User: The target is a PadR family transcriptional regulator from Bacillota.

Target sequence: MNSKYERQLKKGVLEILVLKLLDQQTMYGYQIIQTLKDYSNSMFLLKEGTLYPILYRLEDEGCLTSFWNHSDSKDVPKKFYKITEKGKQTLKELIDLWTVFSLEVSKILEDSKDE

Starting nanobody, numbered sequentially: DVQLVESGGGLVQAGGSLRLSCAASGFAFSIVDMYWGRQAPGKGREWVSGIDPRTLSTAYASSVKGRFTISRDNAKNTLYLQMNNLKPEDTALYYCVKELDIDDDGDDNYDDGFYWGQGTQVTVSS

Folding the sequences together gives this model.
Amino acid sequence: MNSKYERQLKKGVLEILVLKLLDQQTMYGYQIIQTLKDYSNSMFLLKEGTLYPILYRLEDEGCLTSFWNHSDSKDVPKKFYKITEKGKQTLKELIDLWTVFSLEVSKILEDSKDE
Amino acid sequence: DVQLVESGGGLVQAGGSLRLSCAASGFAFSIVDMYWGRQAPGKGREWVSGIDPRTLSTAYASSVKGRFTISRDNAKNTLYLQMNNLKPEDTALYYCVKELDIDDDGDDNYDDGFYWGQGTQVTVSS
Repeated sequence: MNSKYERQLKKGVLEILVLKLLDQQTMYGYQIIQTLKDYSNSMFLLKEGTLYPILYRLEDEGCLTSFWNHSDSKDVPKKFYKITEKGKQTLKELIDLWTVFSLEVSKILEDSKDE
Repeated sequence: DVQLVESGGGLVQAGGSLRLSCAASGFAFSIVDMYWGRQAPGKGREWVSGIDPRTLSTAYASSVKGRFTISRDNAKNTLYLQMNNLKPEDTALYYCVKELDIDDDGDDNYDDGFYWGQGTQVTVSS
């Protein structure tokens, strides 16, 4: 069971992580959920109530497109999400921002040696 | 708990029509894609159709395209399948289908990341 604080911290990064996964591979919703769980050793357990609003916002912003995988196979066709060129540029900017953000936060959180 | 309860199946002559319904509960129906699937006697499960909750864009298996129409009513948490010009090959158990959420599906019986409802039988006579 995640704490309130853990959920608040995760929410700020989930969009970056979803974009990153889709930069590596075009995926459908359940695949994103499982891949994030596996990559994060279950640190990020992304429920559909959180995932789909993220996907829809990114799609509205032009960072993702979606398409149905129409196949003549008997397998269930899936709706896949694909990162756009705008999405790749946005991801690069978010990673750069995160890098600076996390360094500055760590500097503030470090203990002082003055005592 | 997720529940998907299909209804509207029956016996119909070739060329006829049926309308299936699926009552959904236990999840946020209005934000997820929904699907219909089917399983003919002695055959594996196959996909029929899917529908986006927001744009209402649709996908159809080639065998039903132009004959079947998927729709949804997000206010009633209900999924529909209008089946026209039915053929004997459409005879199957029809299922309402939902992509799994993150869960503890800890046995080997899951079916490719989807939850399939109880099913409603459609039988098309020649």

All structures and binding changes here are computational predictions, not laboratory measurements.

Does V32L, in the binder's CDR1, reduce affinity for the target?

Reply: Yes, predicted affinity drops. Leucine touches target E48 and Y52, as valine does. Binder I31 gains contact with target P53, but binder E99 loses Y28 and Y30, including a hydrogen bond to the Y30 backbone. The larger side chain may shift the neighboring loop.

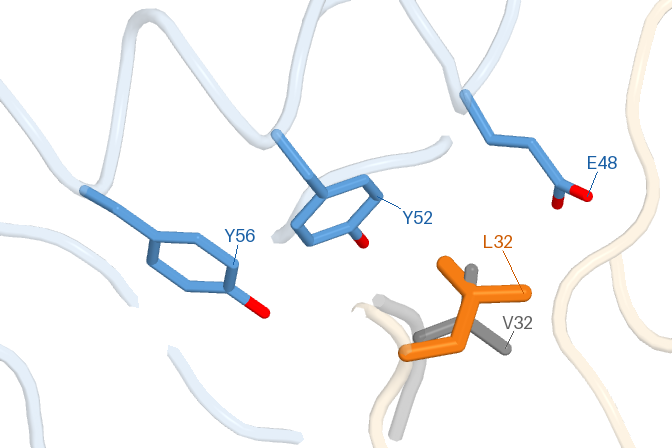
V32L beside target E48, Y52 and Y56, with the old side chain gray, the new one orange and target residues blue. Here and below, any dashes link polar atoms that lie close in one sampled model; the text goes by what most predictions agree on, which may be fewer bonds.

User: How does D104E, in CDR3, change binding?

Reply: It leaves predicted binding about the same. Aspartate has no steady target contact, and glutamate comes near the similarly charged target E48 at no evident cost. The starting design remains the reference.

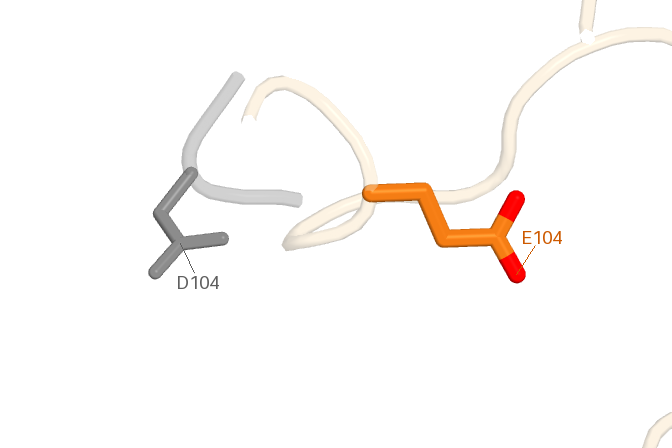
D104E, with the old binder laid onto the new pose.

User: If the reference acquires D33G in CDR1, which way does binding move?

Reply: Sharply downward, the prediction says. D33 rests against target W68 and forms a salt bridge with K79. Glycine can do neither and may loosen the loop. The variant cannot be placed reliably on the target.

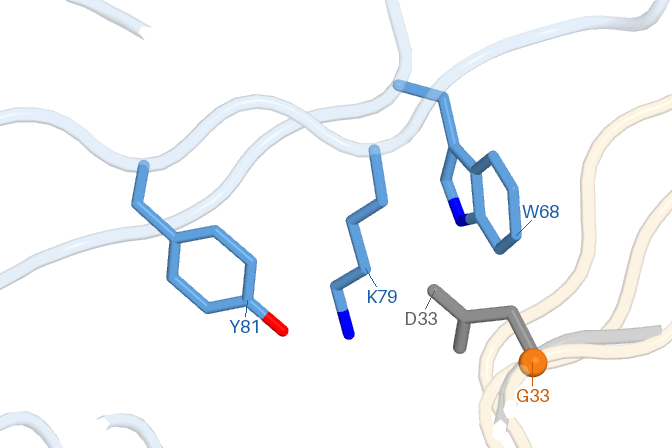
D33G with target W68, K79 and Y81.

User: How does the CDR2 variant R54K compare with the reference?

Reply: It falls short in predicted affinity. Lysine keeps arginine's contact with target Y56 but loses the salt bridge to D60, and binder E99 loses target Y28. Positive charge alone seems insufficient, perhaps because arginine's longer reach and broad charged tip matter.

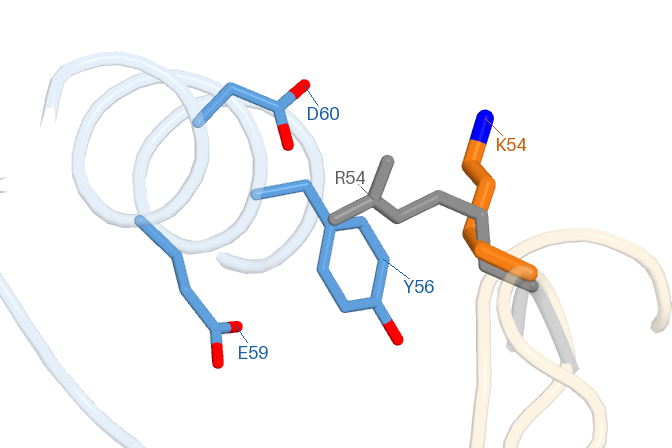
R54K with target Y56, E59 and D60.

User: Does A28P, in CDR1, weaken binding?

Reply: No, it raises predicted affinity, and this design becomes the reference. Alanine only grazes target E48, whereas proline sits against it and may also stiffen the loop. Binder I31 gains target P53, while binder A59 loses W68 and E99 loses Y28.

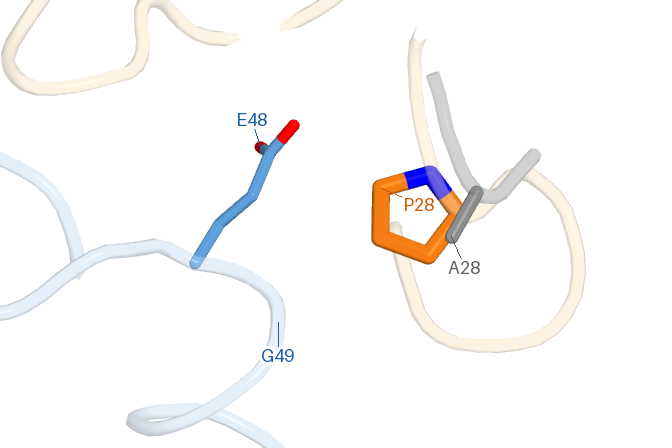
A28P with target E48 and G49.

User: What does L100T, in CDR3, do to binding?

Reply: It severely erodes predicted binding. Leucine lies against target Y30, and with threonine no dependable binding arrangement emerges. A shorter, more polar side chain probably covers that aromatic residue poorly.

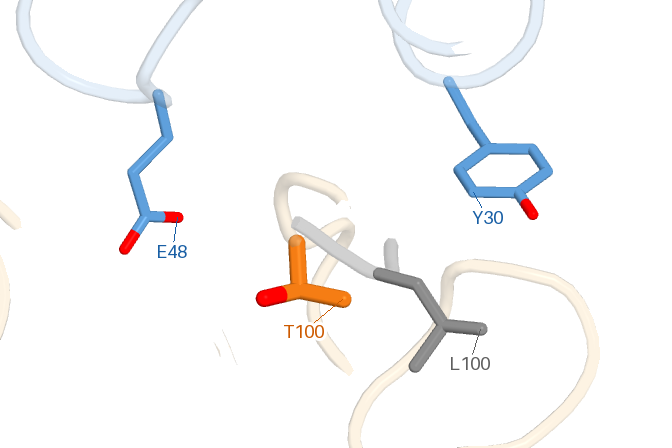
L100T with target Y30 and E48.

User: Suppose the reference takes D33L in CDR1 and D112H in CDR3. Where does binding go?

Reply: Far downward, most likely. L33 touches target Y52, W68 and K79 but cannot form aspartate's salt bridge to K79. H112 sheds a like-charge encounter with target D75 and just brushes Y28.

Elsewhere, binder E46 gains a salt bridge to target K74, and binder S57 gains hydrogen bonds to W68 and K79. However, binder V32 loses target Y52, and binder W47 and E99 lose hydrogen bonds to the target backbone. The missing K79 salt bridge would fit the D33G result, but neither substitution is tested alone.

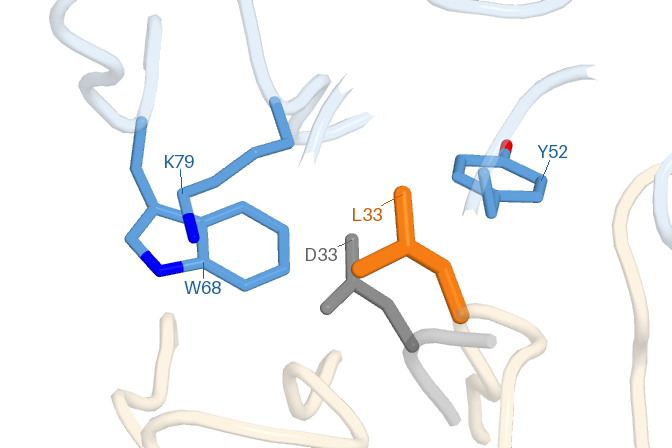
D33L with target Y52, W68 and K79.

User: How does S57A, in CDR2, measure up against the reference?

Reply: It outperforms it in predicted affinity and becomes the new reference, keeping A28P. Serine and alanine both make only marginal contact with target W68. Binder A59 gains target H70, but the contacts do not clearly explain the improvement.

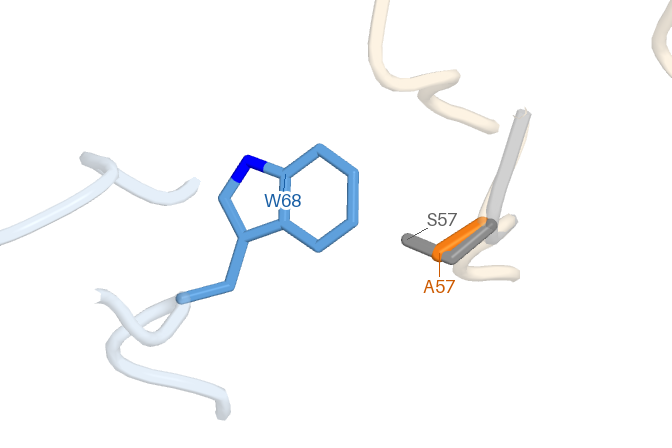
S57A with target W68.

User: Does I102Y, in CDR3, lower affinity?

Reply: Yes, it is predicted to. Isoleucine nestles among target I33, K37, L45 and K47, whereas tyrosine keeps only L45. The ring seems too bulky for this patch of aliphatic side chains and lysine stems.

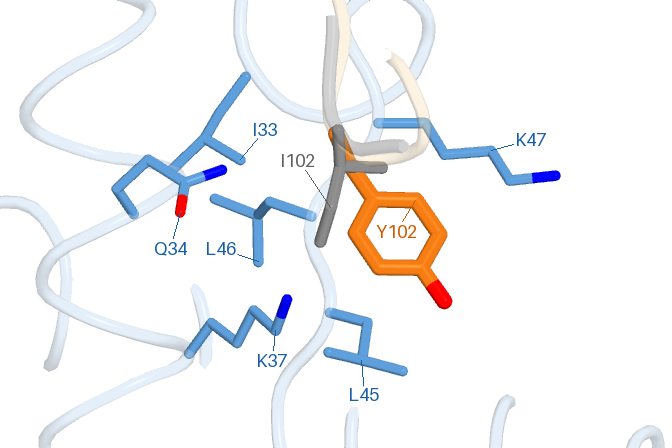
I102Y with target I33, Q34, K37, L45, L46 and K47.

User: How does R54M affect binding?

Reply: It greatly weakens predicted binding. In the current reference, R54 lies against target Y56 and forms salt bridges with E59 and D60. Methionine is long but uncharged, and the variant has no trustworthy placement. As with R54K, losing the pairing with this acidic patch is the likely cause.

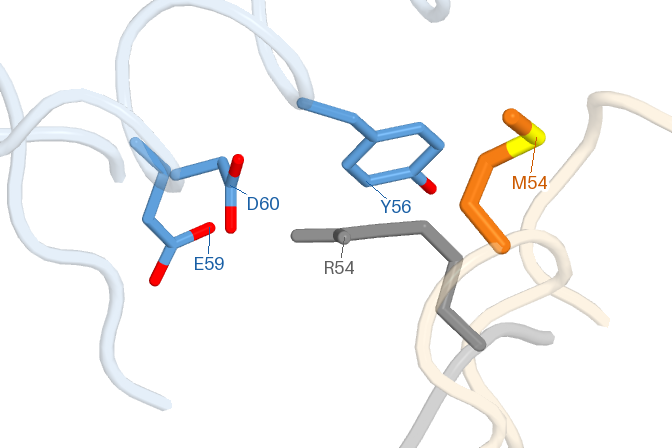
R54M with target Y56, E59 and D60.

User: If R54S comes together with F114L in CDR3, which direction does binding take?

Reply: Steeply downward, by prediction. Serine cannot reproduce arginine's salt bridges, and leucine removes the ring that meets target V76 and K78. The modelled complex is too uncertain to show new contacts. Losing R54 could be enough, given R54M, so the share due to F114L is unknown.

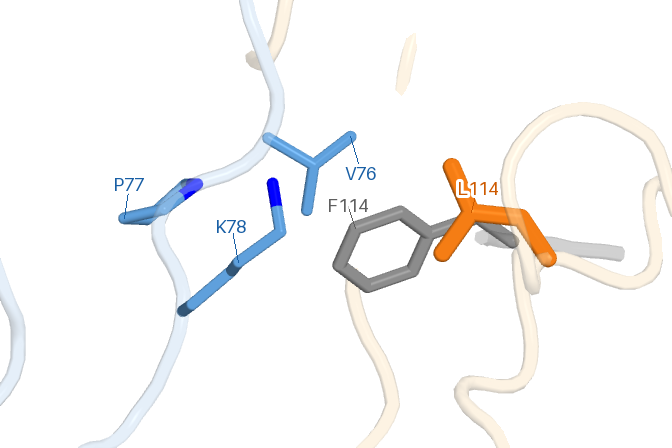
F114L with target V76, P77 and K78, the variant laid onto the earlier design's pose.

User: How does the CDR3 variant D105I compare?

Reply: It closely matches the reference in predicted affinity and is not carried forward. Aspartate only skims target Y30, while isoleucine settles against Y30 and Q34. Binder A59 loses target H70, which may offset that gain.

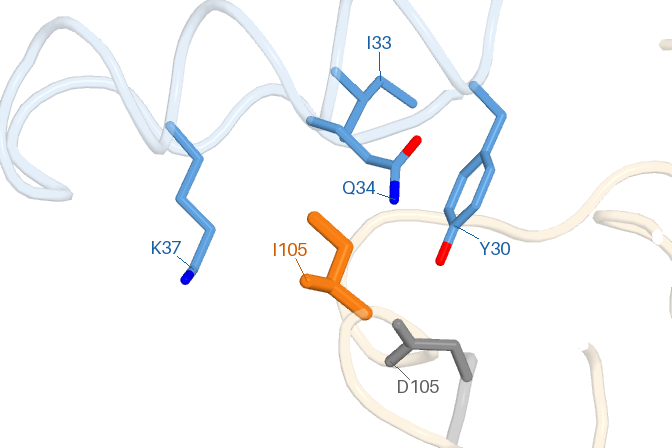
D105I with target Y30, I33, Q34 and K37, the old binder laid onto the new pose.

User: Does I102T reduce affinity?

Reply: Yes, the predicted loss is large. Threonine keeps target I33, adds Q34 and hydrogen-bonds to the L46 backbone, but gives up K37, L45 and K47. Binder D101 also loses target K47. Together with I102Y, this suggests that the site needs both isoleucine's shape and its hydrophobicity.

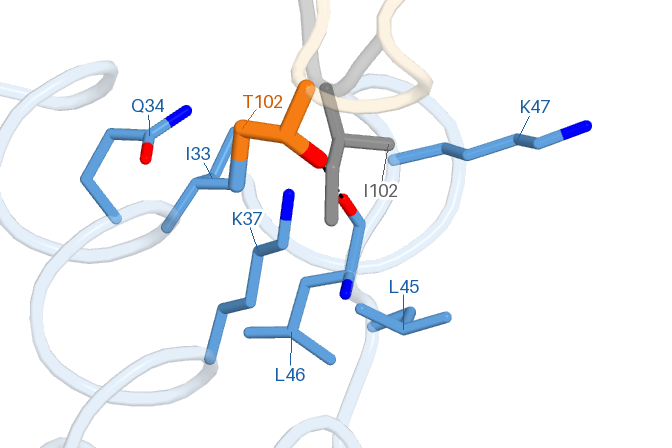
I102T with target I33, Q34, K37, L45, L46 and K47.

User: What do I31L in CDR1 and A59I in CDR2 do together?

Reply: They boost predicted binding, and both enter the reference. L31 keeps target G49, P53 and the backbone hydrogen bond to Y56, but loses Y52. I59 keeps target W68 and H70 and reaches P77, which binder Y35 stops touching. Isoleucine may fill this ring-lined surface better than alanine, although the two substitutions' effects cannot be separated.

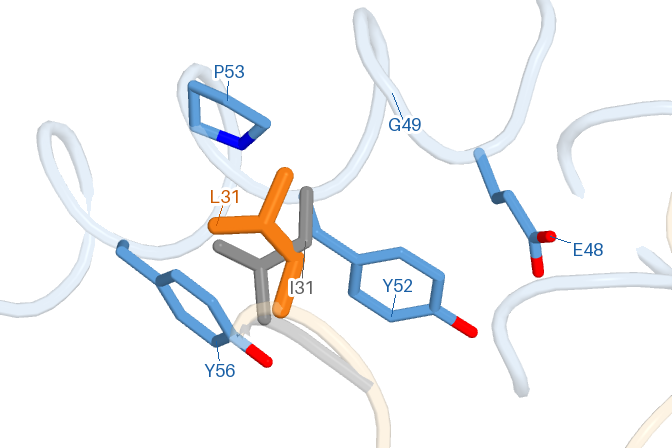
I31L with target E48, G49, Y52, P53 and Y56.

User: If the reference acquires G50V in CDR2 along with F114L, which way does binding move?

Reply: Downward, most likely. V50 presses on target W68, which glycine hardly meets, while L114 keeps V76 but loses K78. Binder Y35 regains target P77, and binder E99 gains a hydrogen bond to Y52. Meanwhile, binder E46 loses target K74, W47 loses its backbone hydrogen bond with K74, and I59 loses P77. The hold on the target's K74 to K78 loop seems to loosen, and either substitution could be responsible.

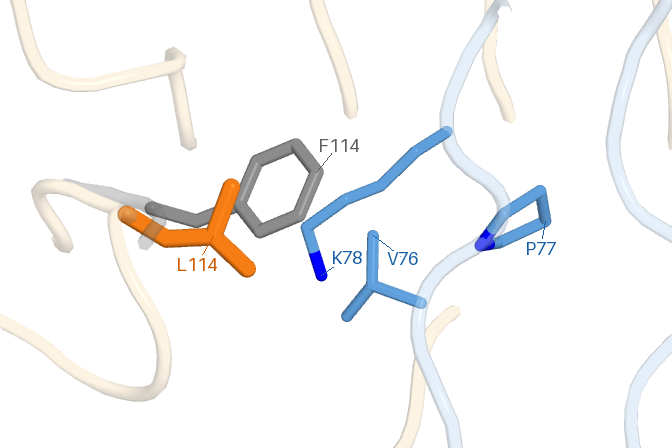
F114L with target V76, P77 and K78.

User: Which design is best overall?

Reply: The one carrying A28P, I31L, S57A and A59I. Its predicted binding is far better than the starting design's, and its interface is modelled with confidence.

Final sequence: DVQLVESGGGLVQAGGSLRLSCAASGFPFSLVDMYWGRQAPGKGREWVSGIDPRTLATIYASSVKGRFTISRDNAKNTLYLQMNNLKPEDTALYYCVKELDIDDDGDDNYDDGFYWGQGTQVTVSS

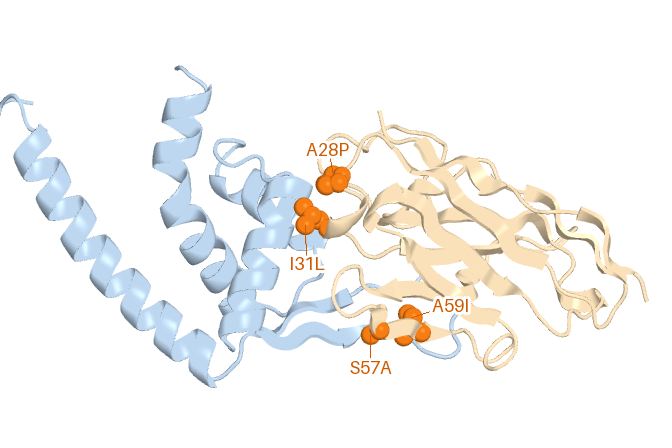
The final complex, with the target pale blue, the binder pale orange and side chains that differ from the start as orange spheres.

User: What does this target want from a binder?

Reply: The predictions favor well-placed charges: arginine at binder position 54 for target E59 and D60, and aspartate at 33 for K79. They also favor closely fitting hydrophobic side chains: valine at 32 against target E48 and Y52, leucine at 100 against Y30, and isoleucine at 102 among I33, K37, L45 and K47.

Around these, they favor proline at 28, alanine at 57, and leucine at 31 paired with isoleucine at 59. Binder W47 and F114 hold the target's K74 to K78 loop, while binder D52, K98, D103 and D112 form salt bridges with target K79, E48, K47 and K78, respectively. None of these residues is tested alone.

The substitutions to avoid are those that replace R54, even with lysine, remove the charge at 33, add bulk at 32 or 102, or put a small polar residue at 100 or 102. Positions 104 and 105 tolerate the substitutions tried, with no predicted gain.